Substitutions in a minibinder against a Hymenobacter STAS/SEC14 domain-containing protein

The target is a STAS/SEC14 domain-containing protein from Hymenobacter, and the sequence used may be a single domain of it.

Target sequence: MILTLPAIRAQFLASPSLLRFQWNTTCTNPQAFRQGMDSVAQLIEQKNIRQALVDMNDLPSMGLDDQAWVATTWLPRVAKGAVQRVALVLPMHNMYNQLVVESLVRTERAFMNYDIQFFSNTAEAADWLLGDEPPMLAALHSEWPYSNTVSSALAS

The site on the target comprises a loop, S61 to G63, and two helical stretches, one running from L64 to T72 and the other from M95 to E108. The binder is a helical miniprotein of 66 residues that meets this site mainly through its first and third helices.

Starting design: HEFTKEEIKFIKDMLKPAYPKAIENPEFRKVILKQLEYIEENIPEIKEEAEEYRKELKEFEEKQKQ

Backbone model:
Amino acid sequence: MILTLPAIRAQFLASPSLLRFQWNTTCTNPQAFRQGMDSVAQLIEQKNIRQALVDMNDLPSMGLDDQAWVATTWLPRVAKGAVQRVALVLPMHNMYNQLVVESLVRTERAFMNYDIQFFSNTAEAADWLLGDEPPMLAALHSEWPYSNTVSSALAS
Amino acid sequence: HEFTKEEIKFIKDMLKPAYPKAIENPEFRKVILKQLEYIEENIPEIKEEAEEYRKELKEFEEKQKQ
């Protein structure tokens, strides 16, 4: 099921309890970063998400205030949930965001009870999360480019 | 890794405001200083801006002890 959140396109799979999300390049609202992140945290809580695929390629460049907010507020909120594995797709065209993401993970990993792995592309990340479930892996890939914002509102 | 001119400009611009909101929260200050150290170690072009930013944080922190 594809969902449109502030600044974020998300995909939910119920059977393996997986959430995939990626930032939208078209969003210019300056408040949308934290609003989108809060919406993701709410989904993680409400759907008891066990696995996350985070594509960071269009992650907005984060100022130090947003980095501190992510580390002190957002990550601890998510860490209280059911998440067990997180696949992070590194932002290959934004070296600053690569540094920021790697630093935040290094700093916060000691307080996380879940497995975090870095990947250079979504295909490898998806294989790590769903390699044992080929029908679900196929569904993840086939649904993502096909659906837009409207389908999630109508299907629920 | 080479950083683009746009990336360097973004980093320098974010270091200009000595804005007190995040500075007022001690946990935010701790994370900000940690992140700034990591960024500076990897991007020597921002060292002067990073030093000025840390100076302003220290001055703000001293005011809060009053």
């Amino acid at each position: 099921m594809i969902l449109t959140l502030p600044a974020i396109r998300a995909q939910f799979l119920a059977s393996p309890s997986l959430l995939r999300f990626q930032w939208n390049t078209t969003c210019t609202n300056p408040q949308a970063f934290r609003q989108g992140m809060d919406s993701v945290a709410q989904l993680i809580e409400q759907k008891n998400i066990r696995q996350a695929l985070v594509d960071m390629n269009d992650l907005p460049s984060m100022g130090l205030d947003d980095q501190a907010w992510v580390a002190t507020t957002w990550l601890p909120r998510v860490a209280k949930g059911a998440v067990q594995r997180v696949a992070l797709v590194l932002p290959m065209h934004n070296m600053y965001n690569q540094l920021v993401v790697e630093s935040l993970v290094r700093t916060e990993r000691a307080f996380m009870n879940y497995d975090i792995q870095f990947f250079s592309n979504t295909a490898e990340a998806a294989d790590w999360l769903l390699g044992d479930e080929p029908p679900m892996l196929a569904a993840l890939h086939s649904e993502w480019p096909y659906s837009n914002t409207v389908s999630s509102a109508l299907a629920s | 890794h080479e950083f683009t001119k746009e990336e360097i400009k973004f980093i320098k611009d974010m270091l200009k405001p000595a804005y007190p909101k995040a500075i007022e929260n001690p946990e935010f200050r701790k994370v900000i200083l940690k992140q700034l150290e990591y960024i500076e170690e990897n991007i020597p072009e921002i060292k002067e801006e990073a030093e000025e930013y840390r100076k302003e944080l220290k001055e703000f922190e001293e005011k809060q002890k009053q």

All structures and binding outcomes described here are computational predictions, not measurements. Each mutant is made from, and compared with, the template, meaning the best design up to that point. Substitutions always refer to the binder.

The mutant V31F/I32M scores far below the starting design. In helix 3, V31 lies against target A68 and A71, and the phenylalanine extends to Q67, L104 and T107 as well. M32 keeps the isoleucine's contacts with target L64 and A68. Binder Q35 trades target L104 for L64, which suggests that the ring crowds it, although the two substitutions cannot be separated.

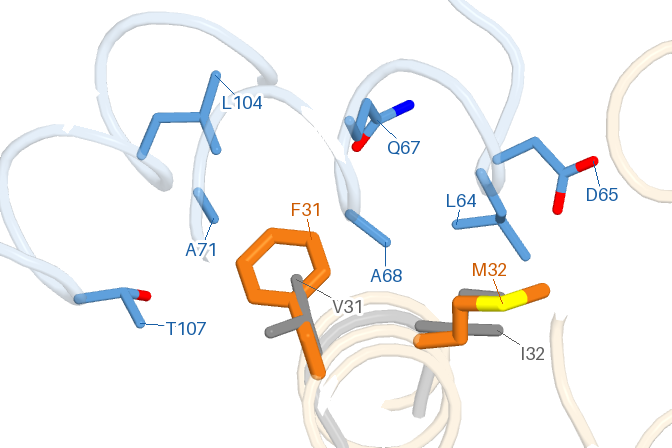
V31F and I32M near target L64, Q67, A68, A71, L104 and T107, with old side chains gray, new ones orange and target residues blue. The close-ups each come from a single predicted structure, whose polar contacts are dashed; some don't hold up in repeat predictions, and the text doesn't count them.

Y38W also scores far below the template. The tyrosine in helix 3 rests on target L99, S103 and R106, whereas the tryptophan mutant cannot be placed reliably on the target. The larger indole may not fit against this helix.

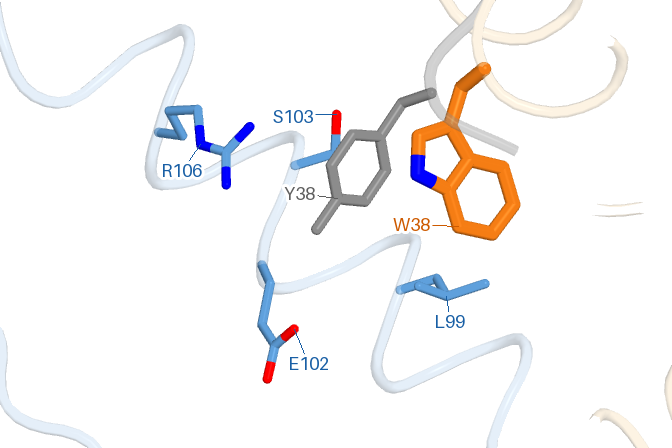
Y38W laid onto the template's pose, with target L99, E102, S103 and R106.

With E27A and Y53E together, the design scores far below the template. Position 27 only grazes target T72 with either side chain. Y53, in helix 4, covers target L64, but the glutamate makes no lasting contact, and binder M14 loses target G63. Replacing an aromatic ring with a charge beside a leucine is the likelier cost.

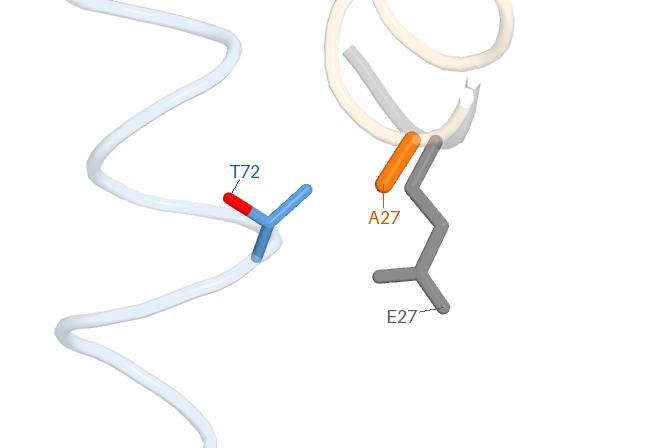
E27A beside target T72.

L36Y scores far below the template. The leucine in helix 3 only brushes target L64, yet the tyrosine leaves the binding mode uncertain. So slight a contact does not explain the result, and the ring may instead disturb the binder's own packing.

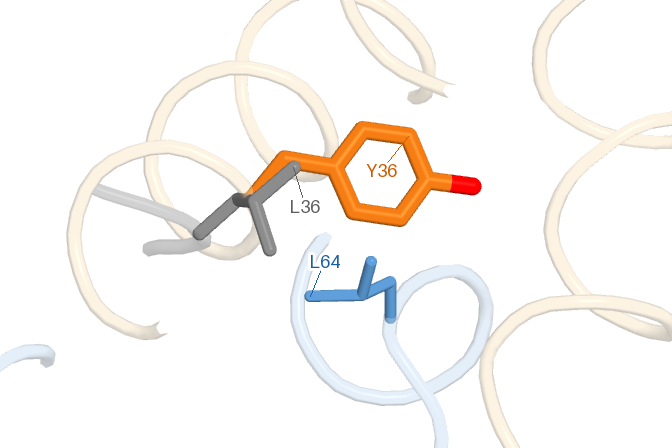
L36Y laid onto the template's pose, near target L64.

F10H scores far above the template and replaces it. In helix 1, the phenylalanine touches target S61, M62 and Y96. The histidine contacts only S61, but forms a hydrogen bond with it. Binder A18 and Y19 also gain backbone hydrogen bonds to target D65, and Y19 reaches target R34. A polar ring plausibly suits the serine's hydroxyl better than a purely hydrophobic one.

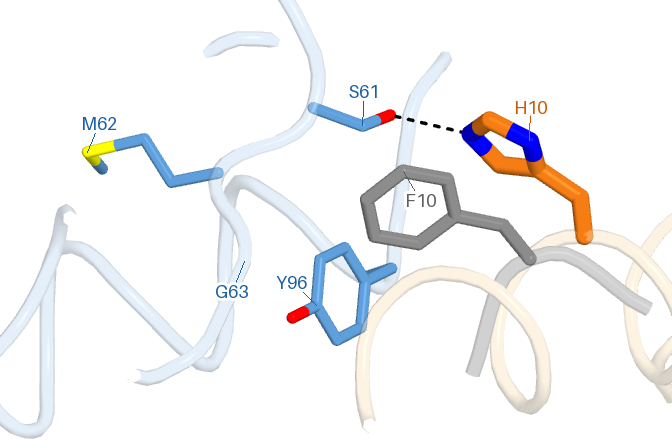
F10H with target S61, M62, G63 and Y96.

The pair E27P/Y38L scores below this new template. The proline remains marginal to target T72, while L38 gives up the tyrosine's seat on target L99, S103 and R106 and merely skims S103 and T107. Binder M14 loses its backbone hydrogen bond with target L64, A18 loses its bond to target D65, and binder K21 approaches the like-charged target R34. Either substitution could be responsible.

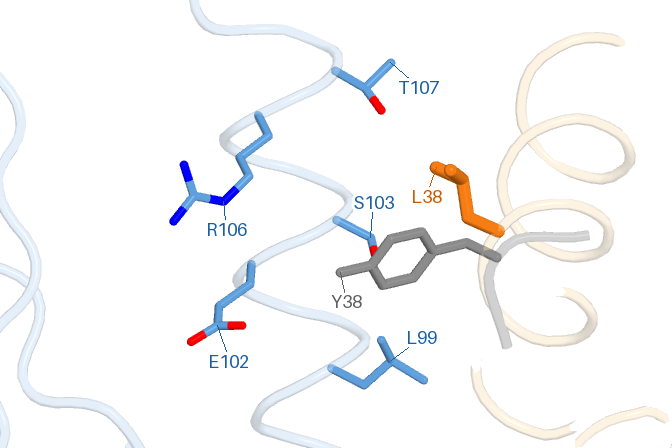
Y38L with target L99, E102, S103, R106 and T107.

I11F scores far below the template. Both side chains meet target Y96 from helix 1, but the mutant loses the backbone hydrogen bonds from binder M14 to target L64 and from binder A18 to target D65. New contacts by binder A18 and K21 do not compensate. The larger ring probably displaces the end of helix 1.

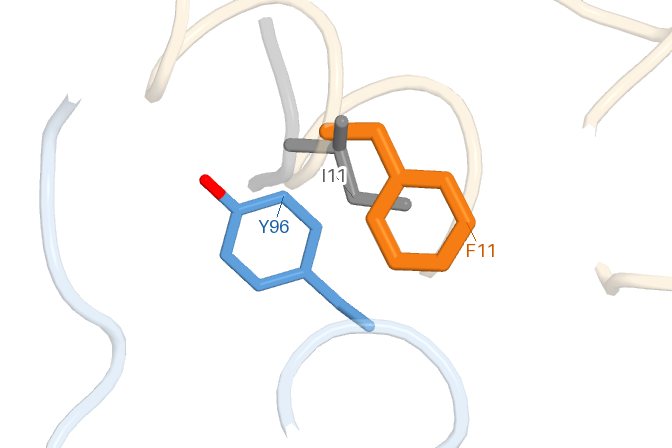
I11F against target Y96.

Combining Y19F with Y38V gives a mutant that scores above the template, and both substitutions are carried forward with F10H. In helix 2, F19 no longer holds the tyrosine's contacts with target R34 and D65, and binder A18 loses its hydrogen bond to D65. V38 keeps target L99 and S103 but releases R106, while binder M14 gains target M62. A compact side chain may sit more easily at 38, but neither substitution is tested alone, and the mostly lost contacts do not account for the gain.

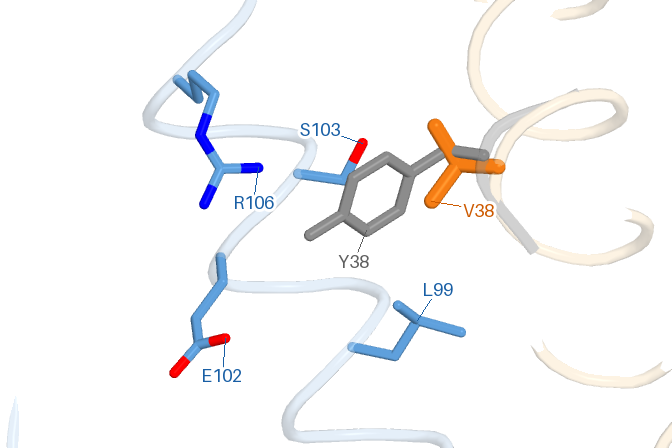
Y38V with target L99, E102, S103 and R106.

M14I/F28R scores below the updated template. M14, in helix 1, spans target S61, M62, G63 and Y96 and forms a backbone hydrogen bond with L64, whereas isoleucine keeps only S61 and Y96. In helix 3, F28 lies on target D65 and A68. The arginine retains A68, adds W69 and hydrogen bonds to T72 and T73, but brings its positive charge near target R34. Repulsion and the poorer fit at 14 may both contribute.

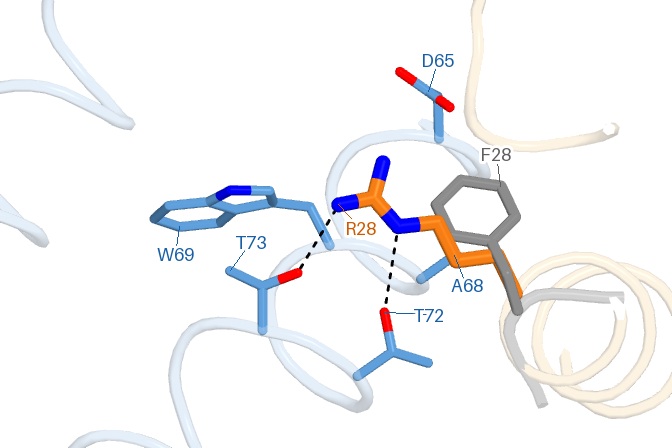
F28R with target D65, A68, W69, T72 and T73.

On its own, M14W scores below the template. Like isoleucine, tryptophan touches only target S61 and Y96, and the backbone bond with L64 is lost. Binder H10 also loses its hydrogen bond and contact with target S61. Both replacements suggest that this loop prefers a slender, flexible side chain to a branched or bulky one.

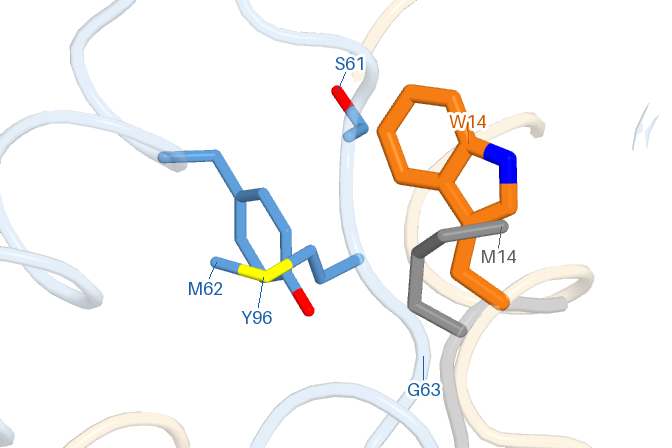
M14W with target S61, M62, G63 and Y96.

The mutant I11H/V31A scores far below the template. H11 still meets target Y96, though with a polar ring in place of an aliphatic group, and A31 reaches target A68 but no longer A71. Binder Q35 loses its close packing with target Q67, and binder I39 loses target Y96. The hydrophobic center of the interface appears to loosen, through one substitution or both.

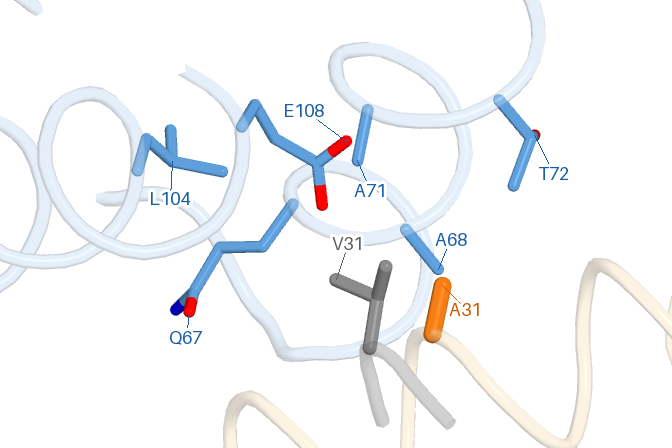
V31A with target Q67, A68, A71, T72, L104 and E108.

Introducing Q35H and Y53N yields a design that scores far below the template. Q35, in helix 3, hydrogen bonds to target Q67 and S103 and lies against L104. Histidine keeps the Q67 bond and the L104 contact, but exchanges S103 for T107. N53 scarcely reaches target L64. This again pairs the loss of Y53 with a large drop, though the altered hydrogen bonding may share the blame.

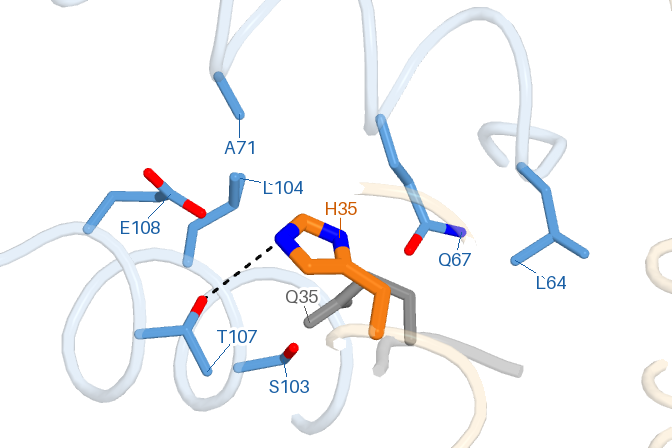
Q35H with target L64, Q67, A71, S103, L104, T107 and E108.

F3M scores below the template. Both side chains, in the binder's N-terminal loop, contact target M95, so the contacts offer no explanation. A rigid ring may cover that methionine better than a flexible chain does.

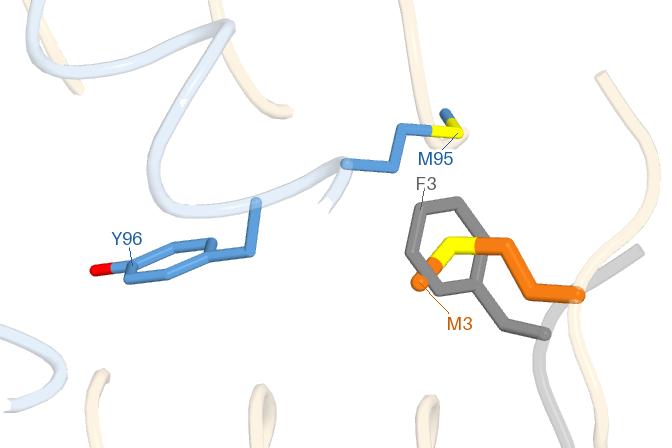
F3M near target M95 and Y96.

I39D scores far below the template. The isoleucine in helix 3 sits against target Y96, and with aspartate no dependable complex is predicted. Burying a carboxylate near target Y96, L99 and V100 is probably costly.

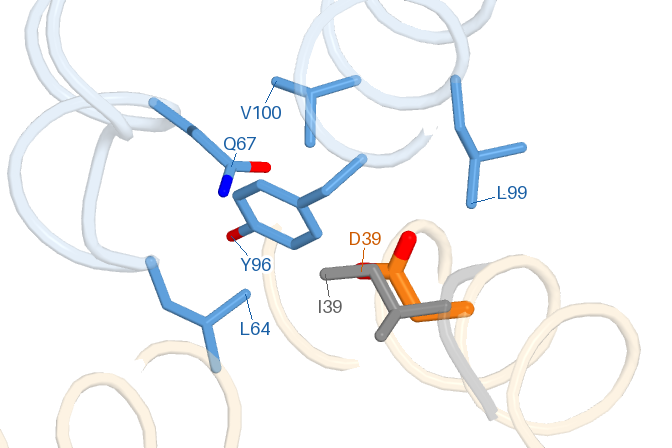
I39D laid onto the template's pose, with target L64, Q67, Y96, L99 and V100.

Together, I32L and N42F score far below the template. L32 keeps target L64 and A68, and F42, further along helix 3, keeps the asparagine's contact with target L99. Binder K34 gains target T107, while binder M14 loses target M62. These small differences leave the size of the drop unexplained.

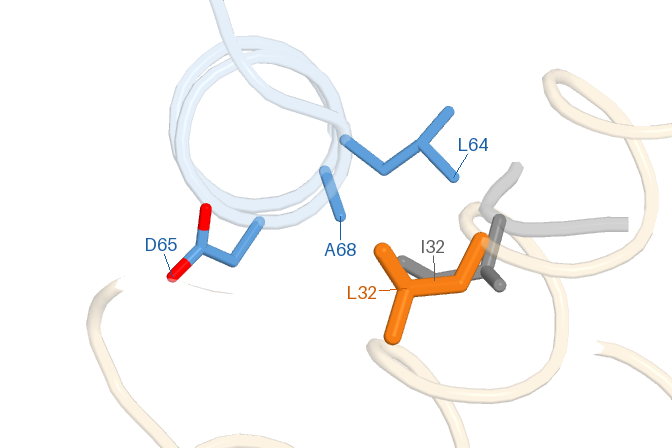
I32L with target L64, D65 and A68.

The mutant I32Y/Q35F scores below the template. Y32 retains target L64 but loses A68. F35 turns toward target L64, Y96 and L99, giving up the bond to Q67 while keeping a backbone hydrogen bond involving S103. The binder shifts on the target, and binder H10 and M14 both leave target S61. The added hydrophobic contacts do not seem to repay the lost polar ones.

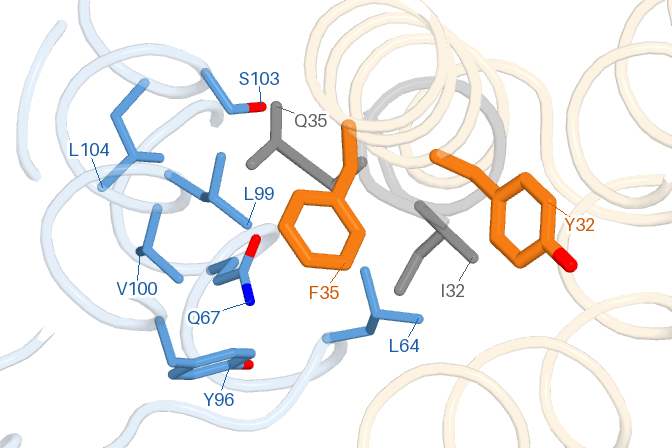
Q35F and I32Y with target L64, Q67, Y96, L99, V100, S103 and L104.

The best design overall carries F10H, Y19F and Y38V. It scores far above the starting design, and its interface is predicted with confidence.

Final design: HEFTKEEIKHIKDMLKPAFPKAIENPEFRKVILKQLEVIEENIPEIKEEAEEYRKELKEFEEKQKQ

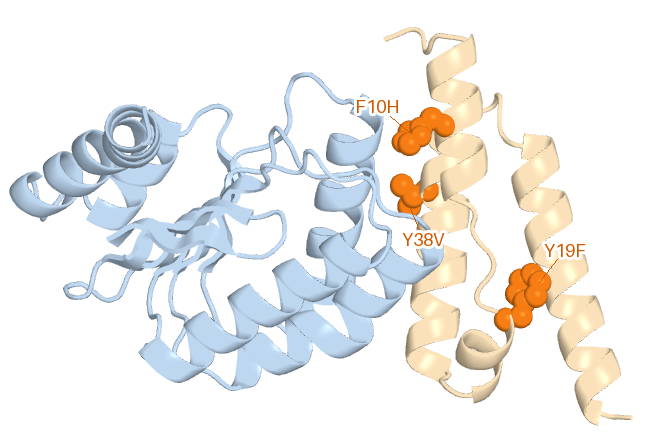
The whole final complex, with the target pale blue, the binder pale orange and the side chains that differ from the start as orange spheres.

The predictions favor a close-fitting hydrophobic interface with polar groups at two places: binder H10, hydrogen bonded to target S61, and binder Q35, bonded to target Q67 and S103. Flexible M14 follows the target's S61 to G63 loop. Aliphatic I11 and I39 meet target Y96, V31 and I32 cover target A68, and aromatic F3 and Y53 lie on target M95 and L64, respectively. Compact V38, together with F19, is preferred to the original tyrosines. Support for positions 19, 28, 31, 32, 35 and 53 comes only from paired substitutions and is less certain.

The predictions disfavor larger rings at binder positions 11, 14, 36 and 38 and a negative charge at 39, and probably also short polar residues at 53 and positive charge near target R34. Additional contacts do not in themselves improve predicted binding, and mutants that break the S61 hydrogen bond or the backbone bond with target L64 consistently score below their template.